# Fitting a minibinder to A3(2) glycogen metabolism cluster I

The binder covers a largely hydrophobic surface on A3(2) glycogen metabolism cluster I, from Micrococcaceae. Leucine-rich strands lie beside a helical stretch bearing methionines, phenylalanines and arginines.

Target sequence: MGELTYPQIGLSRQLFENGPESAAGWPAGSRRVFERILIGHGVEAFNRLTDGILDWQIQRKAGLRPRSATRAVPGAQVVCSFGLGPLRLSVPCEVVWSEQGASVGGFGYGTLPGHPARGEEAFIAQLADDGAVWFSVLAFSKPSPGIFAMTAPASRFMQARVTRKYLAAAKAIVG

Starting minibinder: QEFRFSDLTPEQREQLMEYIRRLNEFAERNGDDDDDDDDELFFKLFLLIVNNPDLFLKILGLR

Folding the sequences together gives this model.
Amino acid sequence: MGELTYPQIGLSRQLFENGPESAAGWPAGSRRVFERILIGHGVEAFNRLTDGILDWQIQRKAGLRPRSATRAVPGAQVVCSFGLGPLRLSVPCEVVWSEQGASVGGFGYGTLPGHPARGEEAFIAQLADDGAVWFSVLAFSKPSPGIFAMTAPASRFMQARVTRKYLAAAKAIVG
Amino acid sequence: QEFRFSDLTPEQREQLMEYIRRLNEFAERNGDDDDDDDDELFFKLFLLIVNNPDLFLKILGLR
């Protein structure tokens, strides 16, 4: 599958930790995605969401058909496919960080050769001090060269629709 | 072997670029819309164009 196709390896973790609402630190020339929603309350909901994230359930419930030999641990490679029935686009990624802590759980993965884009995406559960459980999707990317760059607006549209499915998947894991 | 844009005739290239423009225009017009009813045709066209532009042109009766 080759090596990661972008230079900012692990930056999604730093962006999340440093306040992803701010434009500071986000790579210039890349599309920025940050979405955050309230999922529920309490440690049980947080643990369920974290376990689901690390077990590829966000991708699976979003219809991306993840194929990996392991859970989402650093170095794990996953090949998702995006599509309609047999008409599918291969989406190979490698996990670059993961965490399963008391108040933060999740992972980030980056793009491998063959991916339509070059960048990193993270899926993060948070247990706030007041007991609220939040789910975040955070990504930076630019289109891979060639046909994907020529169809960049269409690819952004597709990414936005998939992000909505990730948010719904997080609700379904806890629900 | 991966698709190369240079392998197309000038006519095929022009027609492919016109369909790419229409696809992108649809995406830009509908990016803020939360109504997903017509997305299936858009998704099919996008996937076919990016995976196999030669097949896409053949389906349309273009060389």

Every structure and outcome here reflects a computational prediction of the interface, not a laboratory measurement. Each candidate mutates the best design so far. The binder has 63 residues, so higher numbers always belong to the target.

## Aspartate 33 to glutamate, lysine 44 to isoleucine

Q: The binder's Asp33 backbone hydrogen-bonds to target Arg161, and its Lys44 rests against target Leu84. Is this candidate predicted to bind more strongly?

A: Yes, it appears to, and both mutations carry forward. The partners stay the same. Isoleucine may suit nonpolar Leu84 better than lysine does, though either mutation could be responsible.

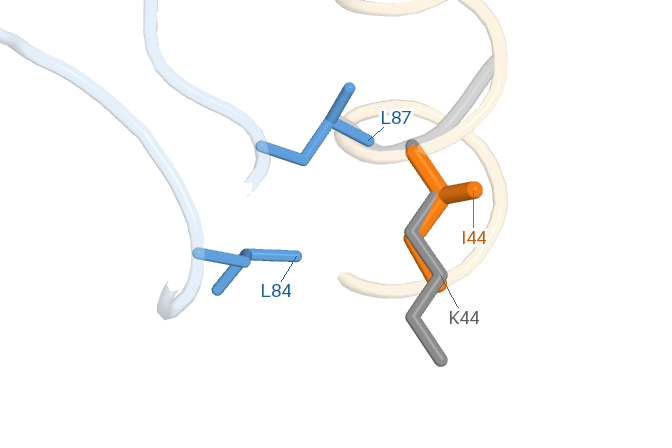
Lysine 44 to isoleucine, with the old side chain gray, the new one orange, and target Leu84 and Leu87 blue. The close-ups each come from a single predicted structure, whose polar contacts are dashed; the description keeps to bonds found in a majority of the models.

## Isoleucine 20 to tyrosine, alanine 27 to valine, glutamate 28 to leucine, glycine 31 to tyrosine

Q: Binder Ile20 contacts Met150 and Thr151, Ala27 meets Ala154 and Phe157, Glu28 touches Pro153, and Gly31 grazes Phe157 and Arg161. Do these mutations improve complementarity?

A: No, predicted binding worsens sharply, and no reliable placement emerges. Added bulk along the first helix may keep it from seating.

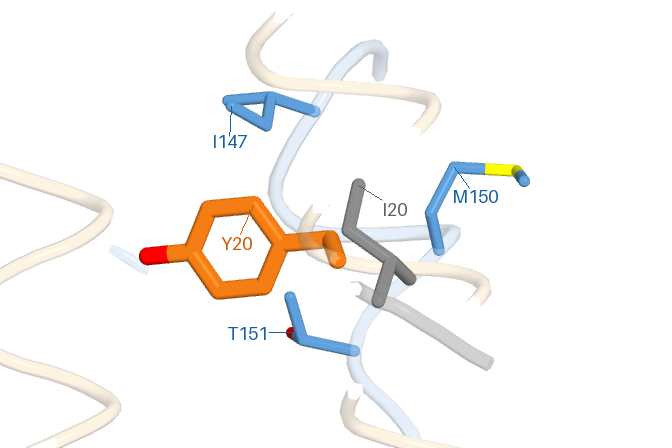
Isoleucine 20 to tyrosine, beside target Ile147, Met150 and Thr151.

## Phenylalanine 46 to tyrosine, leucine 47 to phenylalanine

Q: On the binder's second helix, Phe46 contacts Ala154, Ser155 and Met158, while Leu47 covers Phe82, Gly83 and Leu87. Would these swaps be an upgrade?

A: No, the prediction is more of a wash, and neither is kept. Tyr46 adds a hydrogen bond to Ser155, and Phe47 also reaches Leu84, Leu89 and Met158. Ile44 loses Leu84, perhaps offsetting those gains.

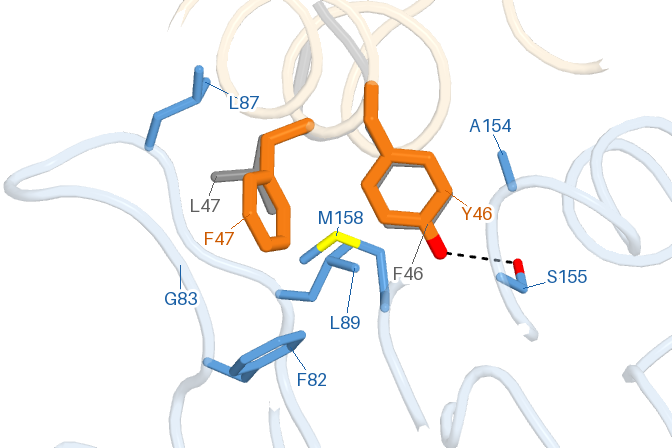
Phenylalanine 46 to tyrosine and leucine 47 to phenylalanine, near target Phe82, Leu87 and Ser155.

## Asparagine 24 to tyrosine, alanine 27 to threonine

Q: Binder Asn24 hydrogen-bonds to the backbone of Met150 and Ala154 and touches Pro153. Ala27 faces Ala154 and Phe157. Is stronger binding predicted?

A: No, it appears far weaker, with no dependable pose. Tyrosine probably cannot reproduce the small amide's backbone bonds, and threonine may crowd the target helix.

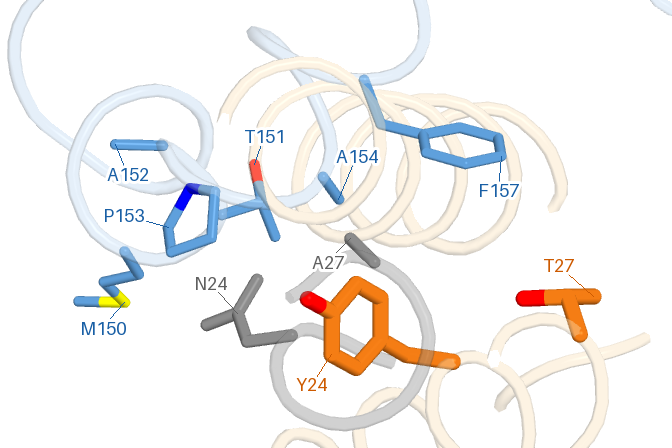
Asparagine 24 to tyrosine and alanine 27 to threonine, laid onto the earlier pose beside target Met150, Ala154 and Phe157.

## Phenylalanine 42 to valine, leucine 47 to histidine

Q: Binder Phe42 spans Ala154, Phe157 and Met158, and Leu47 lies on Phe82, Gly83 and Leu87. Does this pair improve the fit?

A: No, modelled binding worsens. Val42 keeps only Phe157, while His47 sits against Leu87 and Arg88, hydrogen-bonding to the latter's backbone. Lost hydrophobic packing may outweigh both that bond and new ones from the binder's backbone to Arg161.

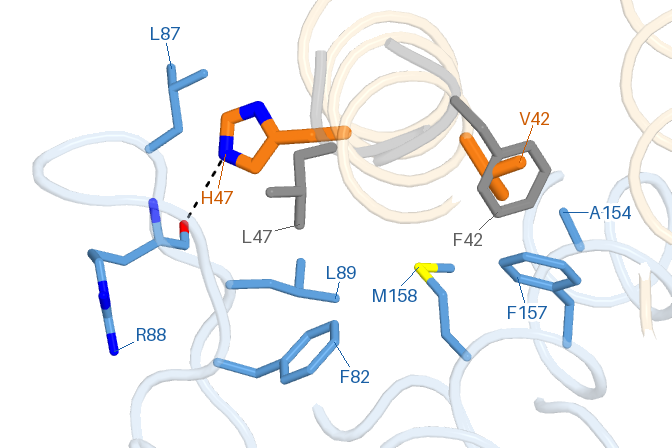
Phenylalanine 42 to valine and leucine 47 to histidine, near target Leu87, Arg88 and Phe157.

## Methionine 17 to glutamine, glutamate 28 to lysine

Q: Binder Met17 brushes Met150, and Glu28 leans on Pro153. Suppose both are swapped: is that an upgrade?

A: No, a predicted downgrade. Both contacts persist, though binder Asp39 loses Phe157. The contacts explain little, but lysine may be unwelcome near the target helix's arginines.

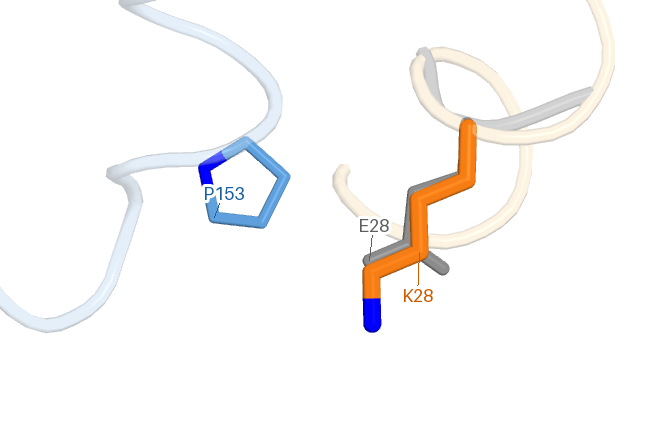
Glutamate 28 to lysine, beside target Pro153.

## Phenylalanine 46 to tyrosine, asparagine 51 to valine

Q: Binder Phe46 meets Ala154, Ser155 and Met158. Asn51 touches Leu89 and hydrogen-bonds to the Arg88 backbone. Is this candidate expected to bind more strongly?

A: Yes, it appears to, and becomes the best design so far. Tyr46 hydrogen-bonds to Ser155, and Val51 gives up the backbone bond while nestling against Leu87, Arg88 and Leu89. Valine plausibly suits these leucines, although neither mutation is tested alone.

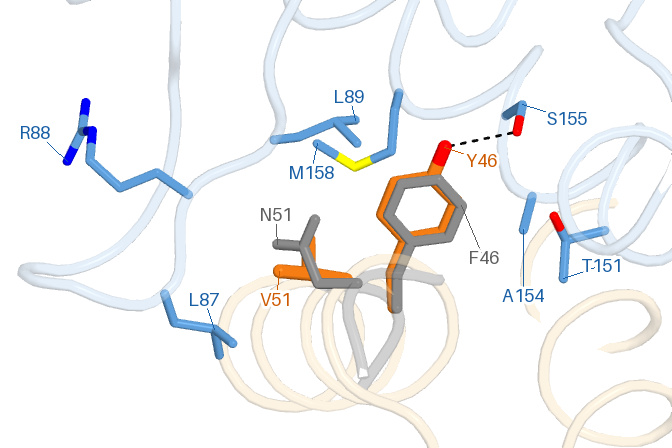
Phenylalanine 46 to tyrosine and asparagine 51 to valine, with target Leu87, Arg88, Leu89 and Ser155.

## Leucine 23 to lysine, phenylalanine 26 to tyrosine

Q: On the binder's first helix, Leu23 contacts Ala154 and Phe26 skims Phe157. Do these mutations improve complementarity?

A: No, computed binding is much worse, and the binder's position becomes uncertain. Burying lysine's charge against a nonpolar alanine is a likely cost.

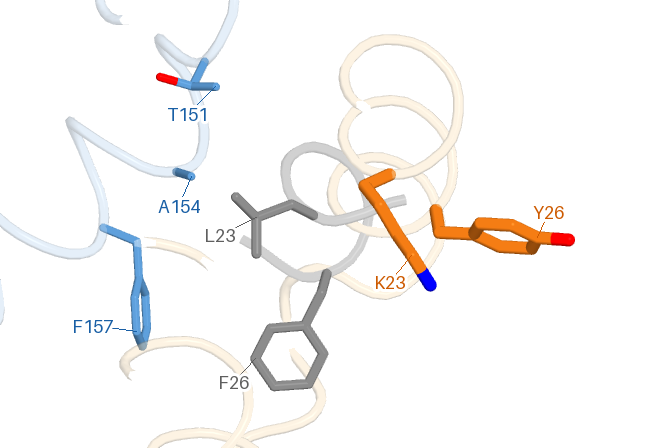
Leucine 23 to lysine and phenylalanine 26 to tyrosine, near target Thr151, Ala154 and Phe157.

## Phenylalanine 42 to valine, valine 50 to threonine

Q: Binder Phe42 covers Ala154, Phe157 and Met158, while Val50 sits among Leu89, Phe148 and Thr151. Would this pair be an upgrade?

A: No, the model suggests a downgrade. Val42 retains only Phe157 and Thr50 loses Leu89, although binder Glu40 gains a salt bridge to Arg161. Threonine resembles valine in shape, but its hydroxyl may fit these greasy surroundings poorly.

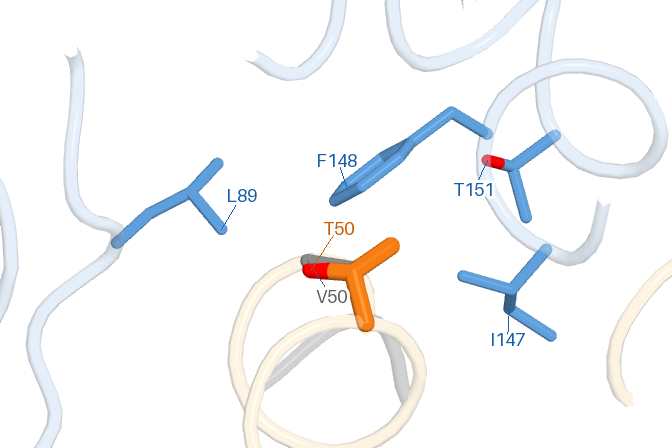
Valine 50 to threonine, among target Leu89, Ile147, Phe148 and Thr151.

## Alanine 27 to valine, leucine 48 to tryptophan

Q: Binder Ala27 lies against Ala154 and Phe157, and Leu48 against Leu87. Are larger side chains here predicted to strengthen binding?

A: No, it appears far weaker. Both keep their partners, but Asn24 loses Thr151 and Glu28 loses Pro153. Valine may wedge the first helix away, though tryptophan could also contribute.

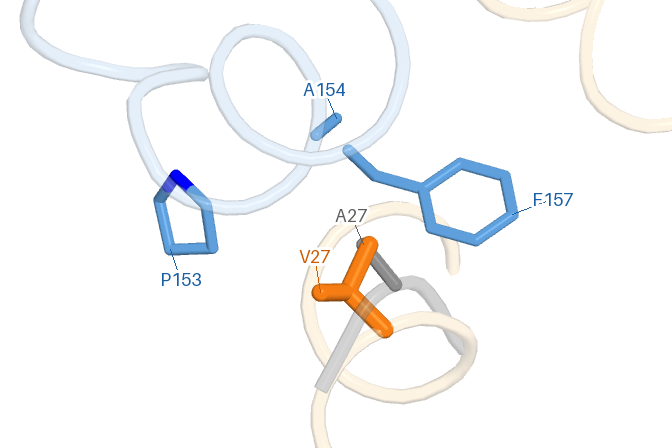
Alanine 27 to valine, facing target Pro153, Ala154 and Phe157.

## Phenylalanine 5 to tryptophan, phenylalanine 43 to leucine, leucine 47 to arginine, valine 51 to alanine

Q: Binder Phe5 touches Met150, and Phe43 contacts Phe82, Gly83, Leu84 and Met158. Leu47 meets Gly83 and Leu87, and Val51 spans Leu87 through Leu89. Does the fit improve?

A: No, predicted binding falls steeply. Trp5 keeps Met150, but Leu43 retains only Met158, Ala51 only Leu89, and Arg47 shifts to Phe82 and Leu89. Thinner hydrophobic coverage of the strands is the probable cause.

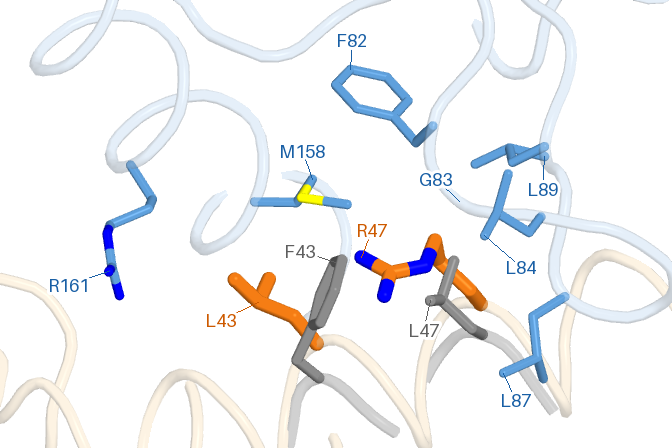
Phenylalanine 43 to leucine and leucine 47 to arginine, near target Phe82, Leu84, Leu89 and Met158.

## Glutamate 28 to arginine, tyrosine 46 to glutamate, leucine 47 to tyrosine, leucine 48 to isoleucine

Q: Binder Glu28 touches Pro153, and Tyr46 bonds to Ser155 between Ala154 and Met158. Leu47 contacts Gly83 and shares Leu87 with Leu48. Would these swaps be an upgrade?

A: No, a large predicted downgrade, without a trustworthy pose. Replacing a central aromatic ring with a charge may be especially costly, but the effects cannot be separated.

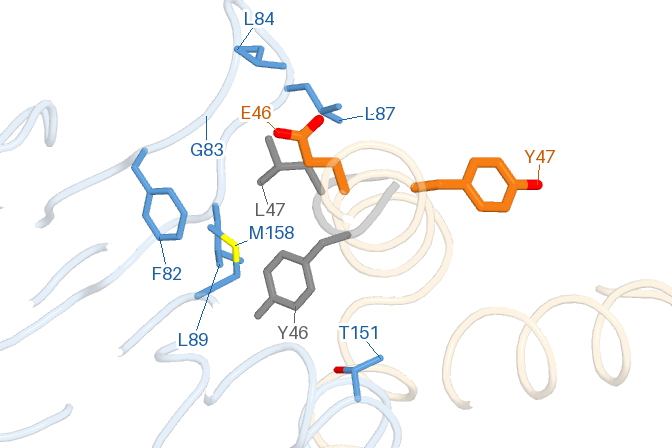
Tyrosine 46 to glutamate and leucine 47 to tyrosine, laid onto the earlier pose near target Phe82, Leu87 and Met158.

## Asparagine 30 to histidine, glycine 31 to glutamate, phenylalanine 42 to valine, phenylalanine 43 to methionine

Q: Binder Asn30 grazes Phe157, and loop residue Gly31 has no steady partner. Phe42 covers Ala154 and Phe157, Phe43 covers Phe82 through Leu84, and both touch Met158. Is stronger binding predicted?

A: Yes, it appears stronger, and all four mutations carry forward. His30 brushes Phe157 and Arg161, and the Glu31 backbone hydrogen-bonds to Arg161. Val42 holds Phe157 and Met158, while Met43 contacts Phe82, Leu84 and Met158. Leu47 regains Phe82, but Tyr46 loses Met158 and its Ser155 bond. Since Val42 also appears in two poorer candidates, context seems to matter: flexible methionine may let the helix resettle.

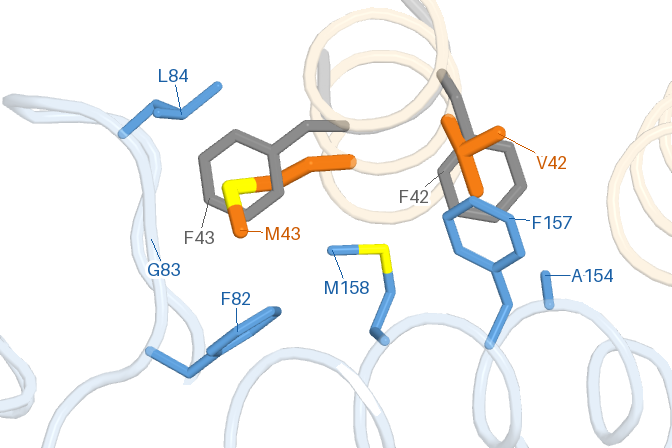
Phenylalanine 42 to valine and phenylalanine 43 to methionine, with target Phe82, Leu84, Phe157 and Met158.

## Phenylalanine 5 to methionine, alanine 27 to aspartate

Q: Binder Phe5 reaches Met150 from a loop, and Ala27 faces Ala154 and Phe157. Do these mutations improve complementarity?

A: No, modelled binding worsens greatly. Those contacts survive, but Glu31 and Glu33 lose their backbone bonds to Arg161. Aspartate probably brings unwanted bulk and charge into a tight nonpolar spot.

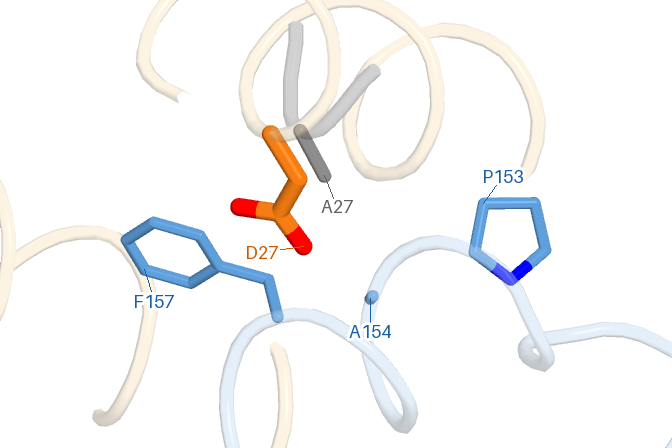
Alanine 27 to aspartate, facing target Pro153, Ala154 and Phe157.

## Glutamate 31 to leucine, valine 50 to methionine

Q: The binder's Glu31 backbone bonds to Arg161, and Val50 contacts Leu89, Ile147 and Phe148. Would swapping both be an upgrade?

A: No, a computed downgrade. Leu31 keeps the bond and adds Phe157, and Met50 adds Thr151. Tyr46 regains Met158 and its Ser155 bond, while Val42 loses Met158. These contacts do not readily explain the decline.

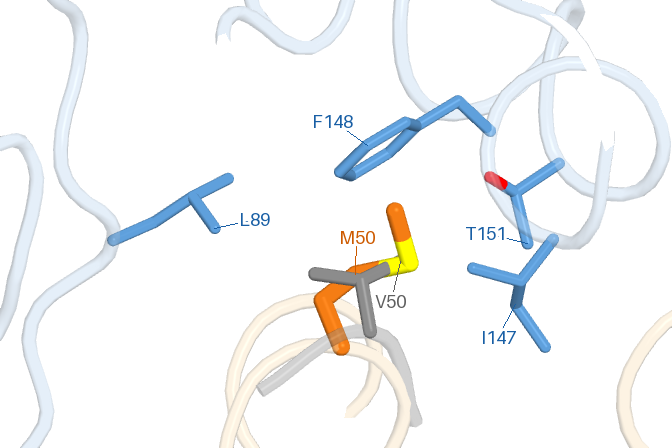
Valine 50 to methionine, among target Leu89, Ile147, Phe148 and Thr151.

## Alanine 27 to glycine, isoleucine 44 to valine

Q: Binder Ala27 touches Ala154 and Phe157, and Ile44 touches Leu84. Is trimming both predicted to strengthen binding?

A: No, it appears comparable, and neither is kept. Both smaller residues make only glancing contact. Possibly in compensation, binder Phe26 and His30 settle onto Phe157, and binder Glu31 forms a salt bridge with the target's Arg31.

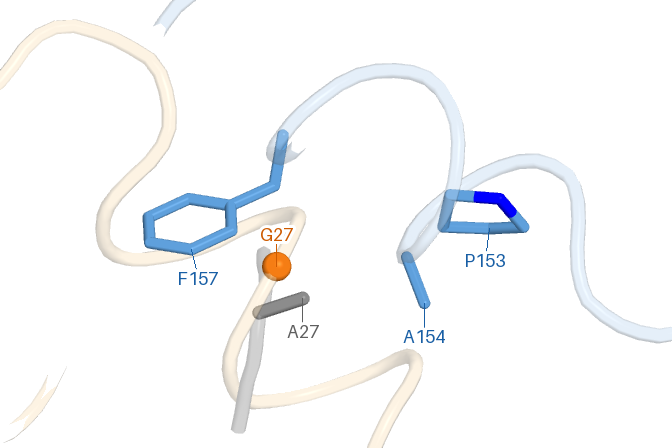
Alanine 27 to glycine, near target Pro153, Ala154 and Phe157.

## Methionine 17 to arginine, leucine 60 to methionine

Q: Binder Met17 now rests on Met150, while Leu60, in the third helix, has no consistent target contact. Does this pair improve the fit?

A: No, predicted binding is essentially unchanged, so the best design so far stands. Arg17 still touches Met150, perhaps through its hydrocarbon stem, and Met60 finds no steady partner.

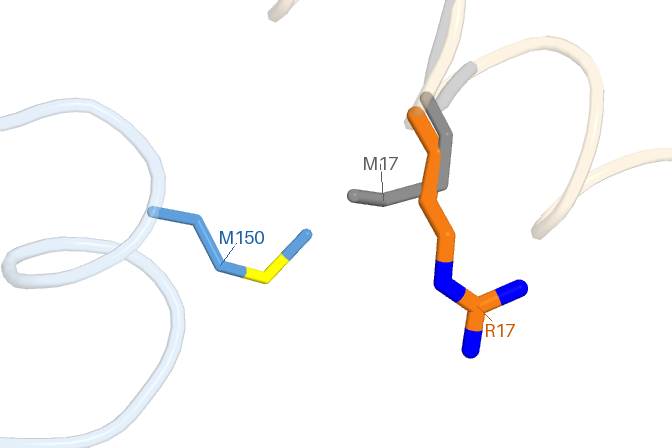
Methionine 17 to arginine, beside target Met150.

## Aspartate 39 to serine, isoleucine 44 to lysine, leucine 47 to tyrosine, valine 51 to lysine

Q: Binder Asp39 touches Phe157 and forms a salt bridge with Arg161. Ile44 meets Leu84; Leu47 covers Phe82, Gly83 and Leu87; Val51 contacts Leu87 and Leu89. Would these swaps be an upgrade?

A: No, a predicted downgrade. Ser39 offers Arg161 only a hydrogen bond. Lys44 keeps Leu84, Tyr47 shifts to Leu87, Arg88 and Leu89, and Lys51 loses Leu87. The missing salt bridge and new charges beside leucines may both hurt.

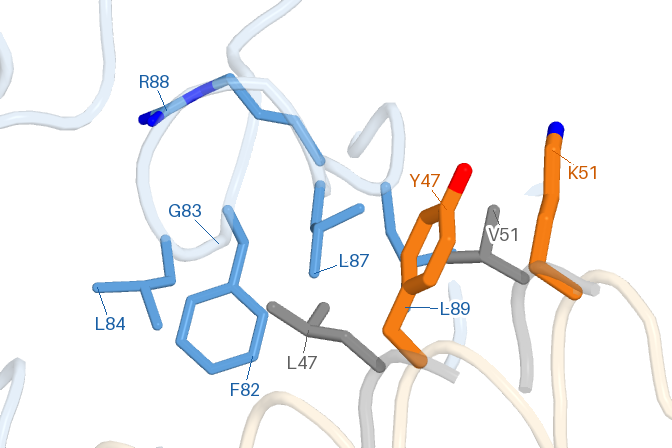
Leucine 47 to tyrosine and valine 51 to lysine, near target Phe82, Leu87, Arg88 and Leu89.

## Asparagine 24 to tryptophan, histidine 30 to glutamate, tyrosine 46 to threonine, leucine 47 to methionine

Q: Binder Asn24 bonds to the Met150 and Ala154 backbone, and His30 skims Phe157 and Arg161. Tyr46 contacts Leu89, Thr151 and Ser155, and Leu47 covers Phe82, Gly83 and Leu87. Is stronger binding expected?

A: No, it appears far weaker, and the binder cannot be placed reliably. Tryptophan probably disrupts the backbone bonds, while threonine may leave a gap at the center.

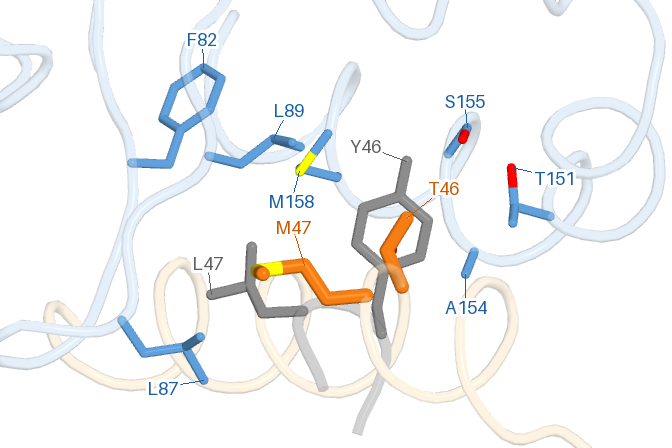
Tyrosine 46 to threonine and leucine 47 to methionine, near target Phe82, Leu89, Thr151 and Ser155.

## The resulting design and what the target wants

The overall best is the candidate that adds His30, Glu31, Val42 and Met43 to the earlier Glu33, Ile44, Tyr46 and Val51. It is predicted to bind far better than the start, with a confidently modelled interface.

Final sequence: QEFRFSDLTPEQREQLMEYIRRLNEFAERHEDEDDDDDDELVMILYLLIVVNPDLFLKILGLR

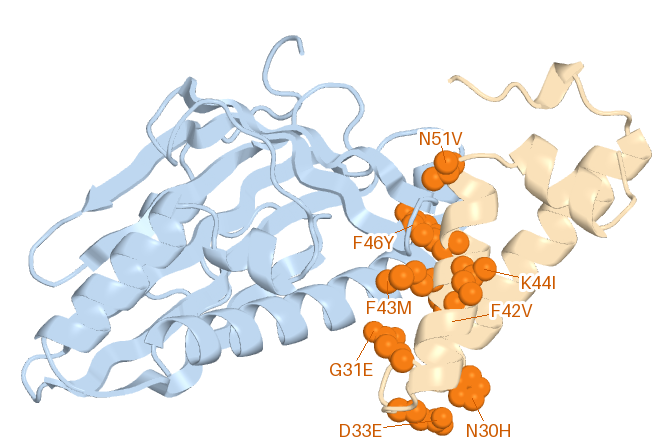
The final complex, with the target pale blue, the binder pale orange, and side chains that differ from the start as orange spheres.

Because mutations come in groups, preferences at single positions are inferences. Over the target's strands, the predictions favor a hydrophobic binder face of Met43, Ile44, Leu47, Leu48, Val50 and Val51, with an aromatic ring at position 46 reaching the target helix. Val42 is favored only alongside the changes at 30, 31 and 43.

Against the target helix, they favor nonpolar Ile20 and Leu23, Asn24 for backbone hydrogen bonds, and nothing larger than alanine at 27. Acidic Glu28 and Asp39 pair with target Arg156 and Arg161, respectively, and the binder's loop backbone at 31 and 33 also holds Arg161.

The predictions disfavor crowding the first helix, placing charge at binder positions 23, 27, 46 or 47, and thinning the coverage of the strands. Extra contacts alone do not ensure better predicted binding.